The target is a retron Se72 family effector protein from Gammaproteobacteria.

Target sequence: MDNKLNDEGVINSYDSFKGMGFIRRVKGRDVFFILGDIECDPTDIAVGLHVKFEYMQTKKGPRATKINFNC

Starting minibinder sequence: FSAKARKLAQMLRKQISWAQAVKDFKMPSKAEGFSVVDILKGNAALLLKQIKTSKFSKAEVREGMRLHRKLMRLINEVEAQLNQ

Modelled complex:
């Protein structure tokens, strides 16, 4: 059980070797994501991509759980 | 192979390389090691879904599945090392 937290932002960093990165928001902490959180074609991921996402708070900070862009 | 199939194979090979490096080099702690395993498992699951849901040829699916099996084998080996 948790409240759905939704936001949007821009992929600010993406490590293509490890398949992870961070989403920058206008307001709030950067949101950690992994390639596995993507609900669209992951081959389109790039720094600068505008995304909408669900996230949850974790001990290490906010973590994306579903990421969507132009799909 | 199609461009999309080649890109997905490349993504799988990068995950394989990362998993192999983790297996070959000791993580600073068990907690960090398990965090990496969780990331690798999540990424592997997405890439498997893409192999199965993309309109790939049979040859492209076969190659993708071969890479996915290799990745899962490495992930399992890393996890086993962490549980020792």

Every structure and binding effect described here is a computer prediction, not a measurement.

Problem: The starting binder is the template, the best design so far, against which a mutant is judged. Its W18, in helix 1, lies against target F17 and K18. What does W18→D do?

Solution: It brings a large predicted loss, and the mutant cannot be placed reliably on the target. A short, charged aspartate probably cannot replace the broad ring that covers F17 and the lysine's hydrocarbon stem.

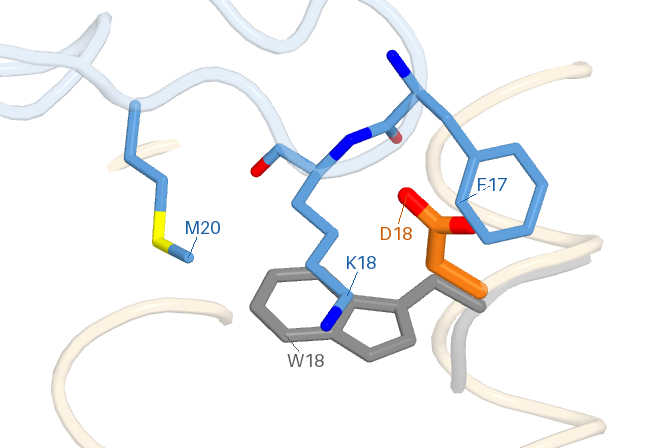
W18→D overlaid on the template near target F17, K18 and M20, with the old side chain gray, the new one orange and target residues blue. Only one of the repeated predictions is pictured each time, with dashes for its possible hydrogen bonds; the description keeps to bonds found in a majority of the models.

Problem: How does W18→H fare, putting a different ring against target F17 and K18?

Solution: The predicted loss is again large, with no trustworthy binding position. Histidine is smaller and more polar than tryptophan, so a ring alone seems insufficient.

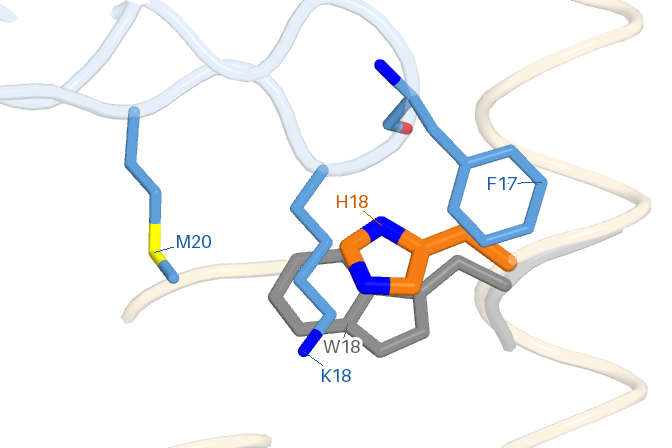
W18→H overlaid on the template beside target F17, K18 and M20.

Problem: Binder Q15 hydrogen-bonds to the backbone of target F17 and K18, W18 leans on the same pair, and I39 in helix 2 touches target I34. What follows from Q15→W/W18→F/I39→V?

Solution: A large loss is predicted, and the docking becomes uncertain. Tryptophan cannot reproduce glutamine's amide bonding, and the other mutations shrink nonpolar side chains. Any of the three could be responsible.

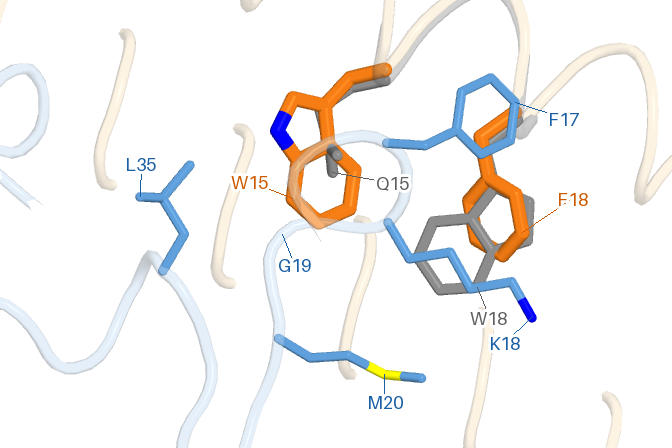
Q15→W and W18→F overlaid on the template, with target F17, K18, G19, M20 and L35.

Problem: Binder M11 rests on target L35, P42 and T43, binder L46 on L35, G36 and P42, and binder Q50 on P42. What is the effect of M11→F/L46→M/Q50→L?

Solution: This mutant shows a large predicted loss and has no dependable placement. All three positions meet around target P42, where shape may matter more than added hydrophobicity, but their effects are not separated.

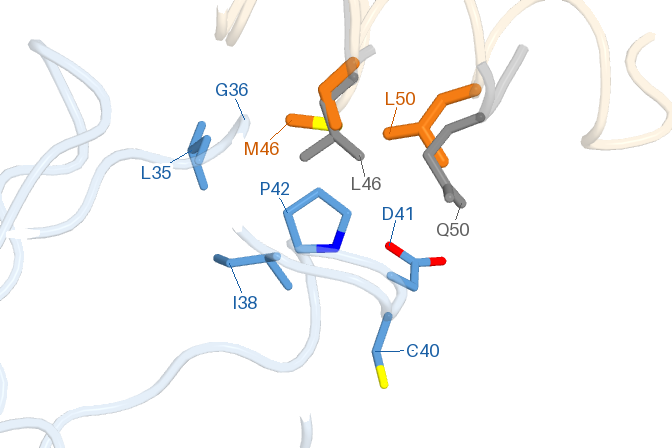
L46→M and Q50→L with target L35, G36, I38, C40, D41 and P42.

Problem: In helix 1, K4 forms a salt bridge with target D41, L8 touches target T43, and Q15 bonds to the backbone of target F17 and K18. How does K4→R/L8→H/Q15→A compare?

Solution: The result is a large predicted loss, with the binder's position unresolved. Arginine keeps the charge, whereas alanine has no side-chain hydrogen bonds to offer. That makes Q15→A a plausible cause, though it is not tested alone.

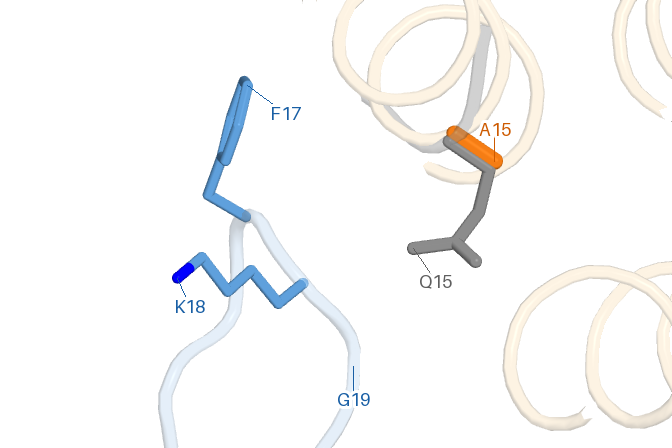
Q15→A overlaid on the template near target F17, K18 and G19.

Problem: Binder K14 hydrogen-bonds to target S16 and lies along target F17, while the binder's loop residues F1 and F34 make no lasting target contact. What comes of F1→M/K14→D/F34→Y?

Solution: A predicted gain makes this mutant the template. D14 still touches F17 but gives up the bond to S16, and neither M1 nor Y34 engages the target steadily. Elsewhere, binder K7 gains a hydrogen bond to the backbone of target T43. That bond may help, but no single mutation can be credited.

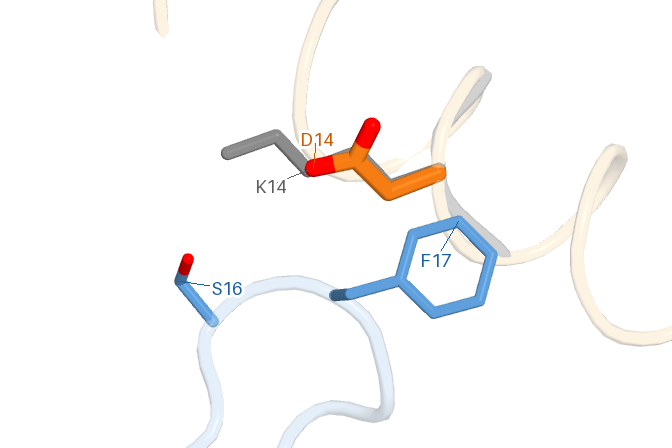
K14→D next to target S16 and F17.

Problem: N43, in the binder's helix 2, hydrogen-bonds to the backbone of target K18, G19, L35 and G36, and also presses against L35. What happens with N43→E?

Solution: The predicted loss is large, and no convincing complex emerges. Asparagine both donates and accepts hydrogen bonds. Glutamate is longer, charged and unable to donate, which probably suits this cluster of backbone groups poorly.

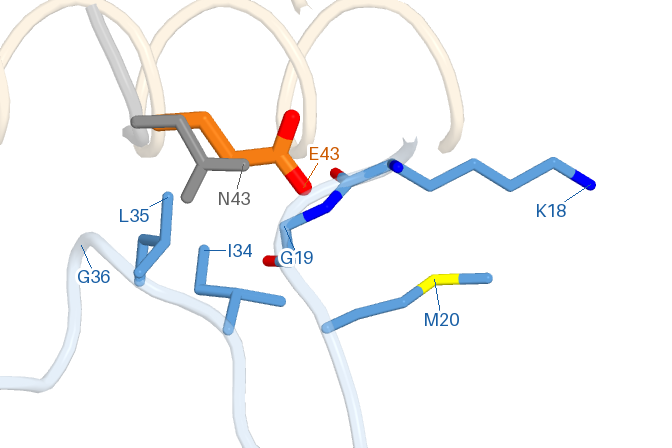
N43→E overlaid on the template among target K18, G19, M20, I34, L35 and G36.

Problem: What does K4→V/L8→A/Q15→L do, given that these binder residues meet target D41, target T43 and the F17–K18 backbone, respectively?

Solution: It produces a large predicted loss and leaves the binding mode in doubt. The new side chains can form neither the salt bridge nor the backbone hydrogen bonds, and alanine offers T43 less surface. These costs may add up.

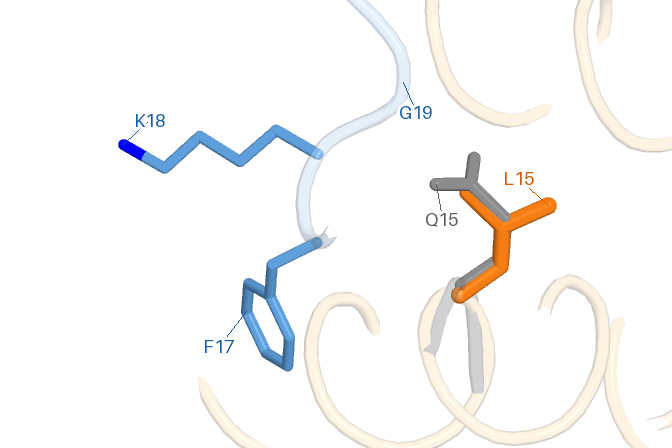
Q15→L overlaid on the template by target F17, K18 and G19.

Problem: Binder I39 sits against target I34. What is the result of I39→W?

Solution: Here the predicted loss is large. The binder shifts on the target, and W39 meets target F32 instead of I34. The bulky ring probably does not fit where isoleucine does.

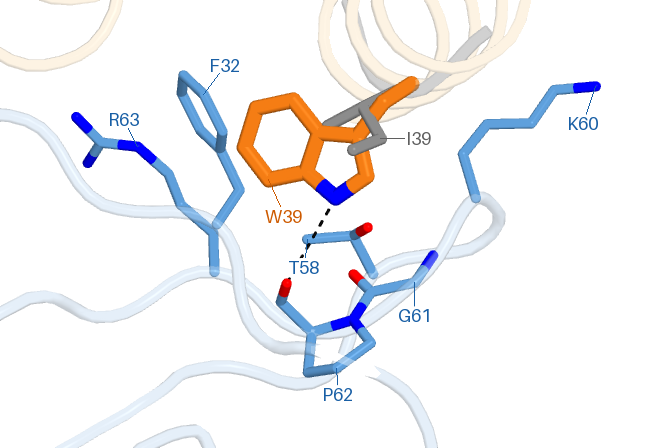
I39→W, with the old binder laid onto the mutant's pose, near target F32, T58, K60, G61, P62 and R63.

Problem: Binder K7 touches target T43 and bonds to its backbone, binder S17 touches target F17, and binder W18 covers target F17 and K18. How does K7→M/S17→G/W18→L turn out?

Solution: The mutant suffers a large predicted loss. M7 keeps the contact with T43 without the hydrogen bond, G17 only grazes F17, and L18 still reaches F17 and K18. Binder N43 also loses its bond to the K18 backbone. Thinner packing and fewer hydrogen bonds are a likely explanation, with no one mutation singled out.

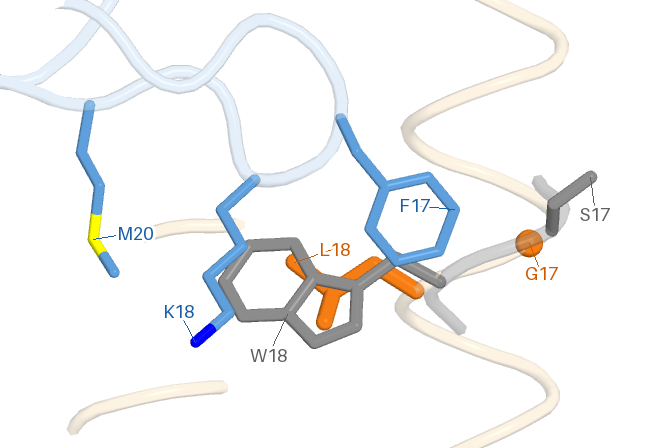
S17→G and W18→L beside target F17, K18 and M20.

Problem: In helix 2, G42 just brushes target I34 and G36, L46 lies on target L35, G36 and P42, and Q50 touches P42. What does G42→T/L46→H/Q50→E bring?

Solution: A loss is predicted. T42 settles against I34 and G36, H46 adds a hydrogen bond to the backbone of target I38, and binder W18 and L47 pick up target M20 and L35, respectively. However, E50 puts a negative charge beside target D41. Repulsion there, or crowding at position 46, may outweigh the added contacts.

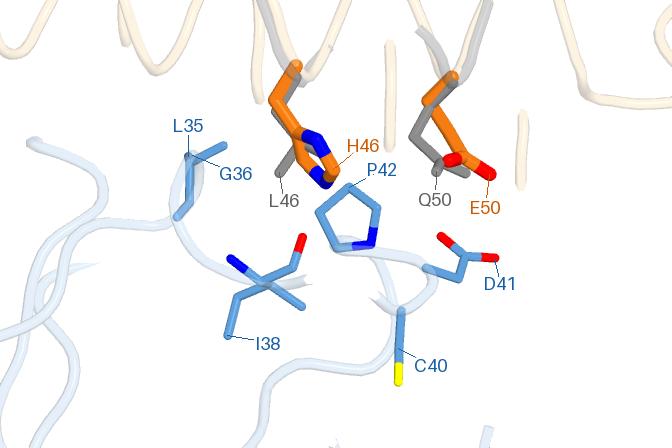
L46→H and Q50→E facing target L35, G36, I38, C40, D41 and P42.

Problem: What about L46→Y alone, at the binder position that meets target L35, G36 and P42?

Solution: A large predicted loss follows. Y46 also reaches target I38 and bonds to the C40 backbone, while binder S35 bonds to target K60 and I39 touches target F32. But binder K7 loses its bond to target T43, M11 leaves T43, and Q50 leaves P42. The ring seems to pry neighboring residues off the target.

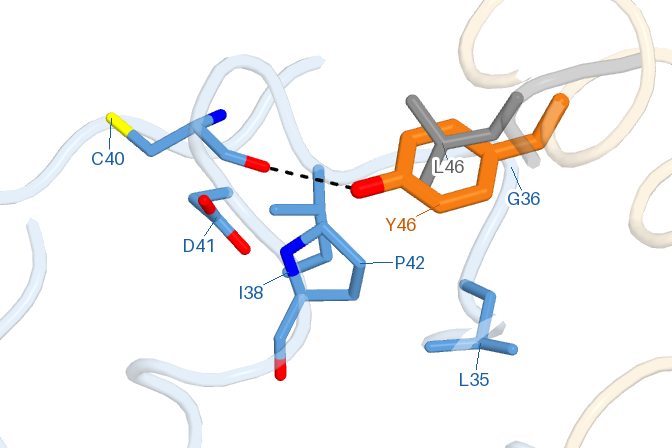
L46→Y with target L35, G36, I38, C40, D41 and P42.

Problem: Binder F25 lies in a loop and has no consistent contact with the target. What does F25→G do?

Solution: It gives a predicted gain and becomes the template. G25 stays clear of the target too, but farther along the loop M27, A31 and E32 now touch target F17, M20 and F22, respectively. Glycine's flexibility, or removal of the ring, may let the loop settle onto this nonpolar surface.

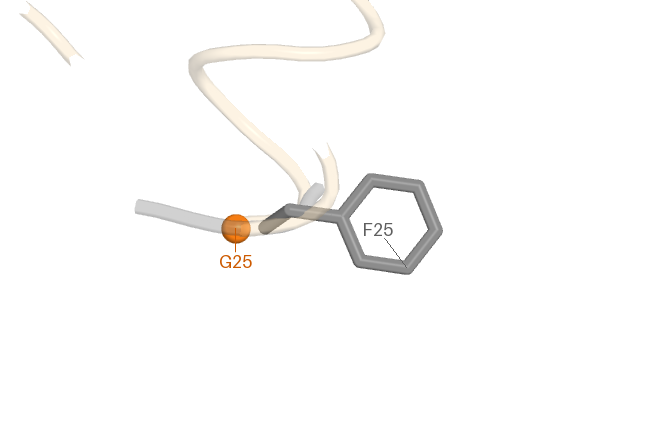
F25→G, with no target residue near enough to draw.

Problem: In this template, binder L8 only skims target T43. How does L8→F compare?

Solution: Predicted binding is essentially unchanged, so the template keeps L8. F8 lies against target P42 and T43, but the extra contact brings no evident benefit.

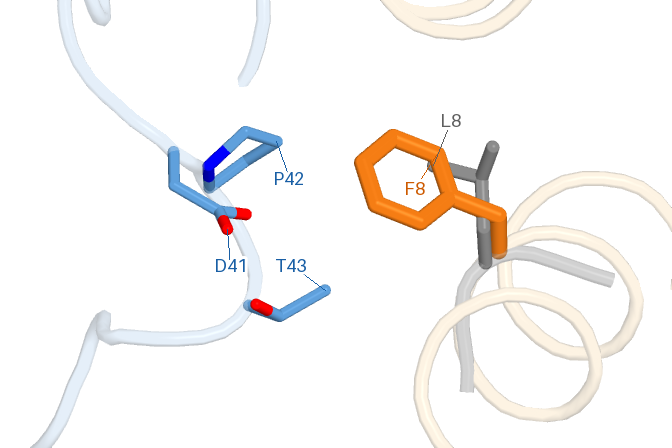
L8→F near target D41, P42 and T43.

Problem: S29 is a binder loop residue without a regular target partner. What is the effect of S29→D?

Solution: The prediction stays about level, and the template stands. D29 finds no partner either, which probably explains why the charge is tolerated. Binder L46 loses a contact with target I38, at no apparent cost.

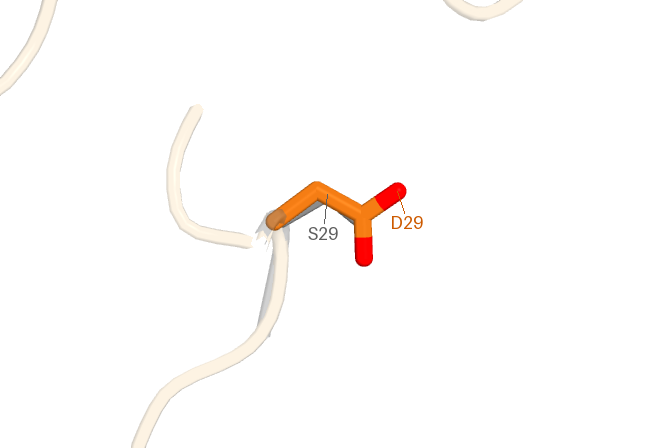
S29→D, with no target residue close enough to show.

Problem: Binder Y34 now touches target F32 and K60 and hydrogen-bonds to target T58. Binder L46 meets target L35, G36, I38 and P42, and S29 makes no steady contact. What comes of S29→D/Y34→E/L46→V?

Solution: The three together yield a predicted gain and are carried into the template. E34 stays against F32 and forms a salt bridge with target R63. The smaller V46 touches just L35 and G36, while binder L47 gains target P42 and Q50 gains target D41. D29 still has no partner and makes little difference alone, so the salt bridge, a closer fit of helix 2, or both are the likely cause.

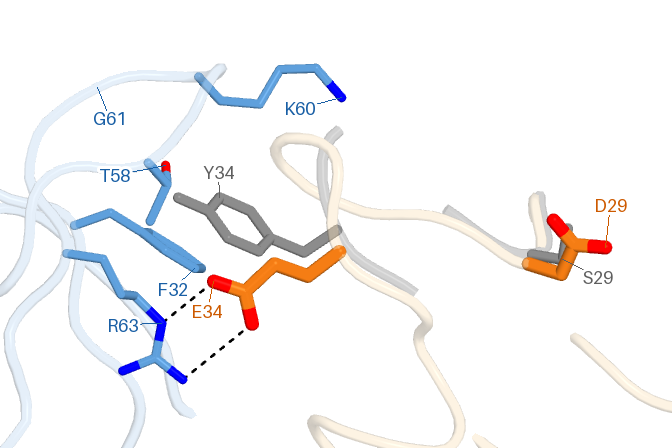
Y34→E and S29→D with target F32, T58, K60, G61 and R63.

Problem: Binder K4 now pairs with target D41 and D44 and hydrogen-bonds to target T43, which L8 also touches. Binder N43 bonds to the backbone of target K18, G19, L35 and G36. How does K4→R/L8→V/N43→Q fare?

Solution: The outcome is a large predicted loss. R4 keeps the lysine's interactions, V8 hardly reaches T43, and Q43 loses the bonds to L35 and G36. Binder V46 gains target P42 and Q50 bonds to D41, but Q15 loses its bond to target K18, and E32 and E34 slip off target F22 and F32, respectively. Glutamine's extra length is the likeliest cause, though it is not isolated.

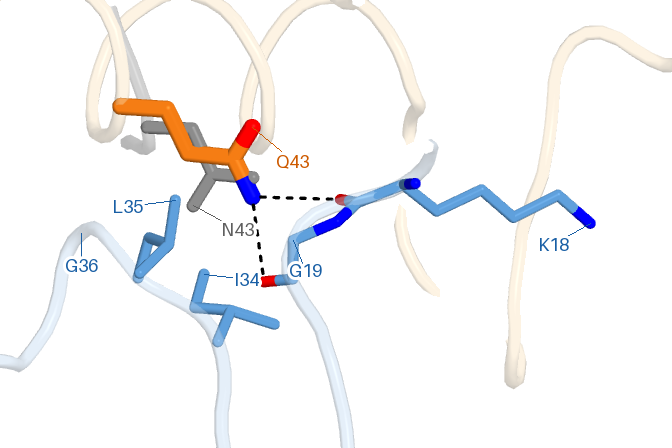
N43→Q among target K18, G19, I34, L35 and G36.

The best design overall carries F1→M/K14→D/F25→G/S29→D/F34→E/L46→V. It shows a large predicted gain over the start, and its interface is modelled with confidence.

Final sequence: MSAKARKLAQMLRDQISWAQAVKDGKMPDKAEGESVVDILKGNAAVLLKQIKTSKFSKAEVREGMRLHRKLMRLINEVEAQLNQ

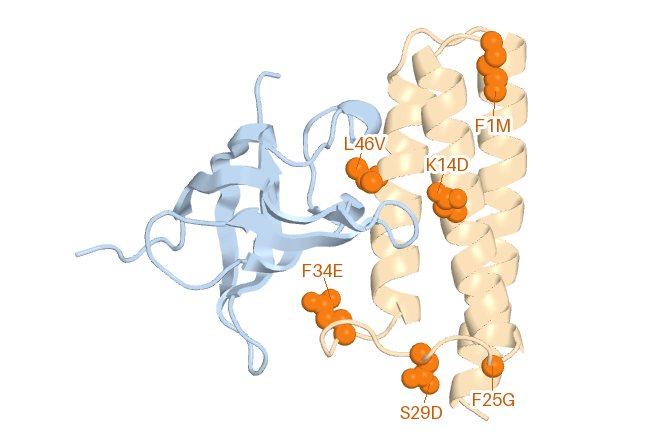
The final complex, with the target pale blue, the binder pale orange and side chains that differ from the start as orange spheres.

The predictions favor a binder that hydrogen-bonds to the target's backbone and packs closely around it. Asparagine at binder position 43 serves target K18, G19, L35 and G36, and tryptophan at 18 covers target F17 and K18. Glutamine at 15 bonds to the same F17–K18 stretch, although it is only ever replaced alongside other mutations. Modest nonpolar side chains suit the neighboring surface: M11 against target L35, P42 and T43, I39 against target I34, and valine or leucine at 46 against target L35 and G36.

Around this core, the favored design has a positive residue at 4 for target D41 and D44, lysine at 7 for the T43 backbone, and glutamate at 34 for target R63. Glycine at 25 appears to let the loop reach target F17, M20 and F22. Positions 8 and 29 tolerate some change.

The predictions argue against smaller or more polar residues at 18, longer ones at 43, bulky rings at 39 or 46, and probably a negative charge at 50 beside target D41. They give little reason to add contacts that displace existing ones.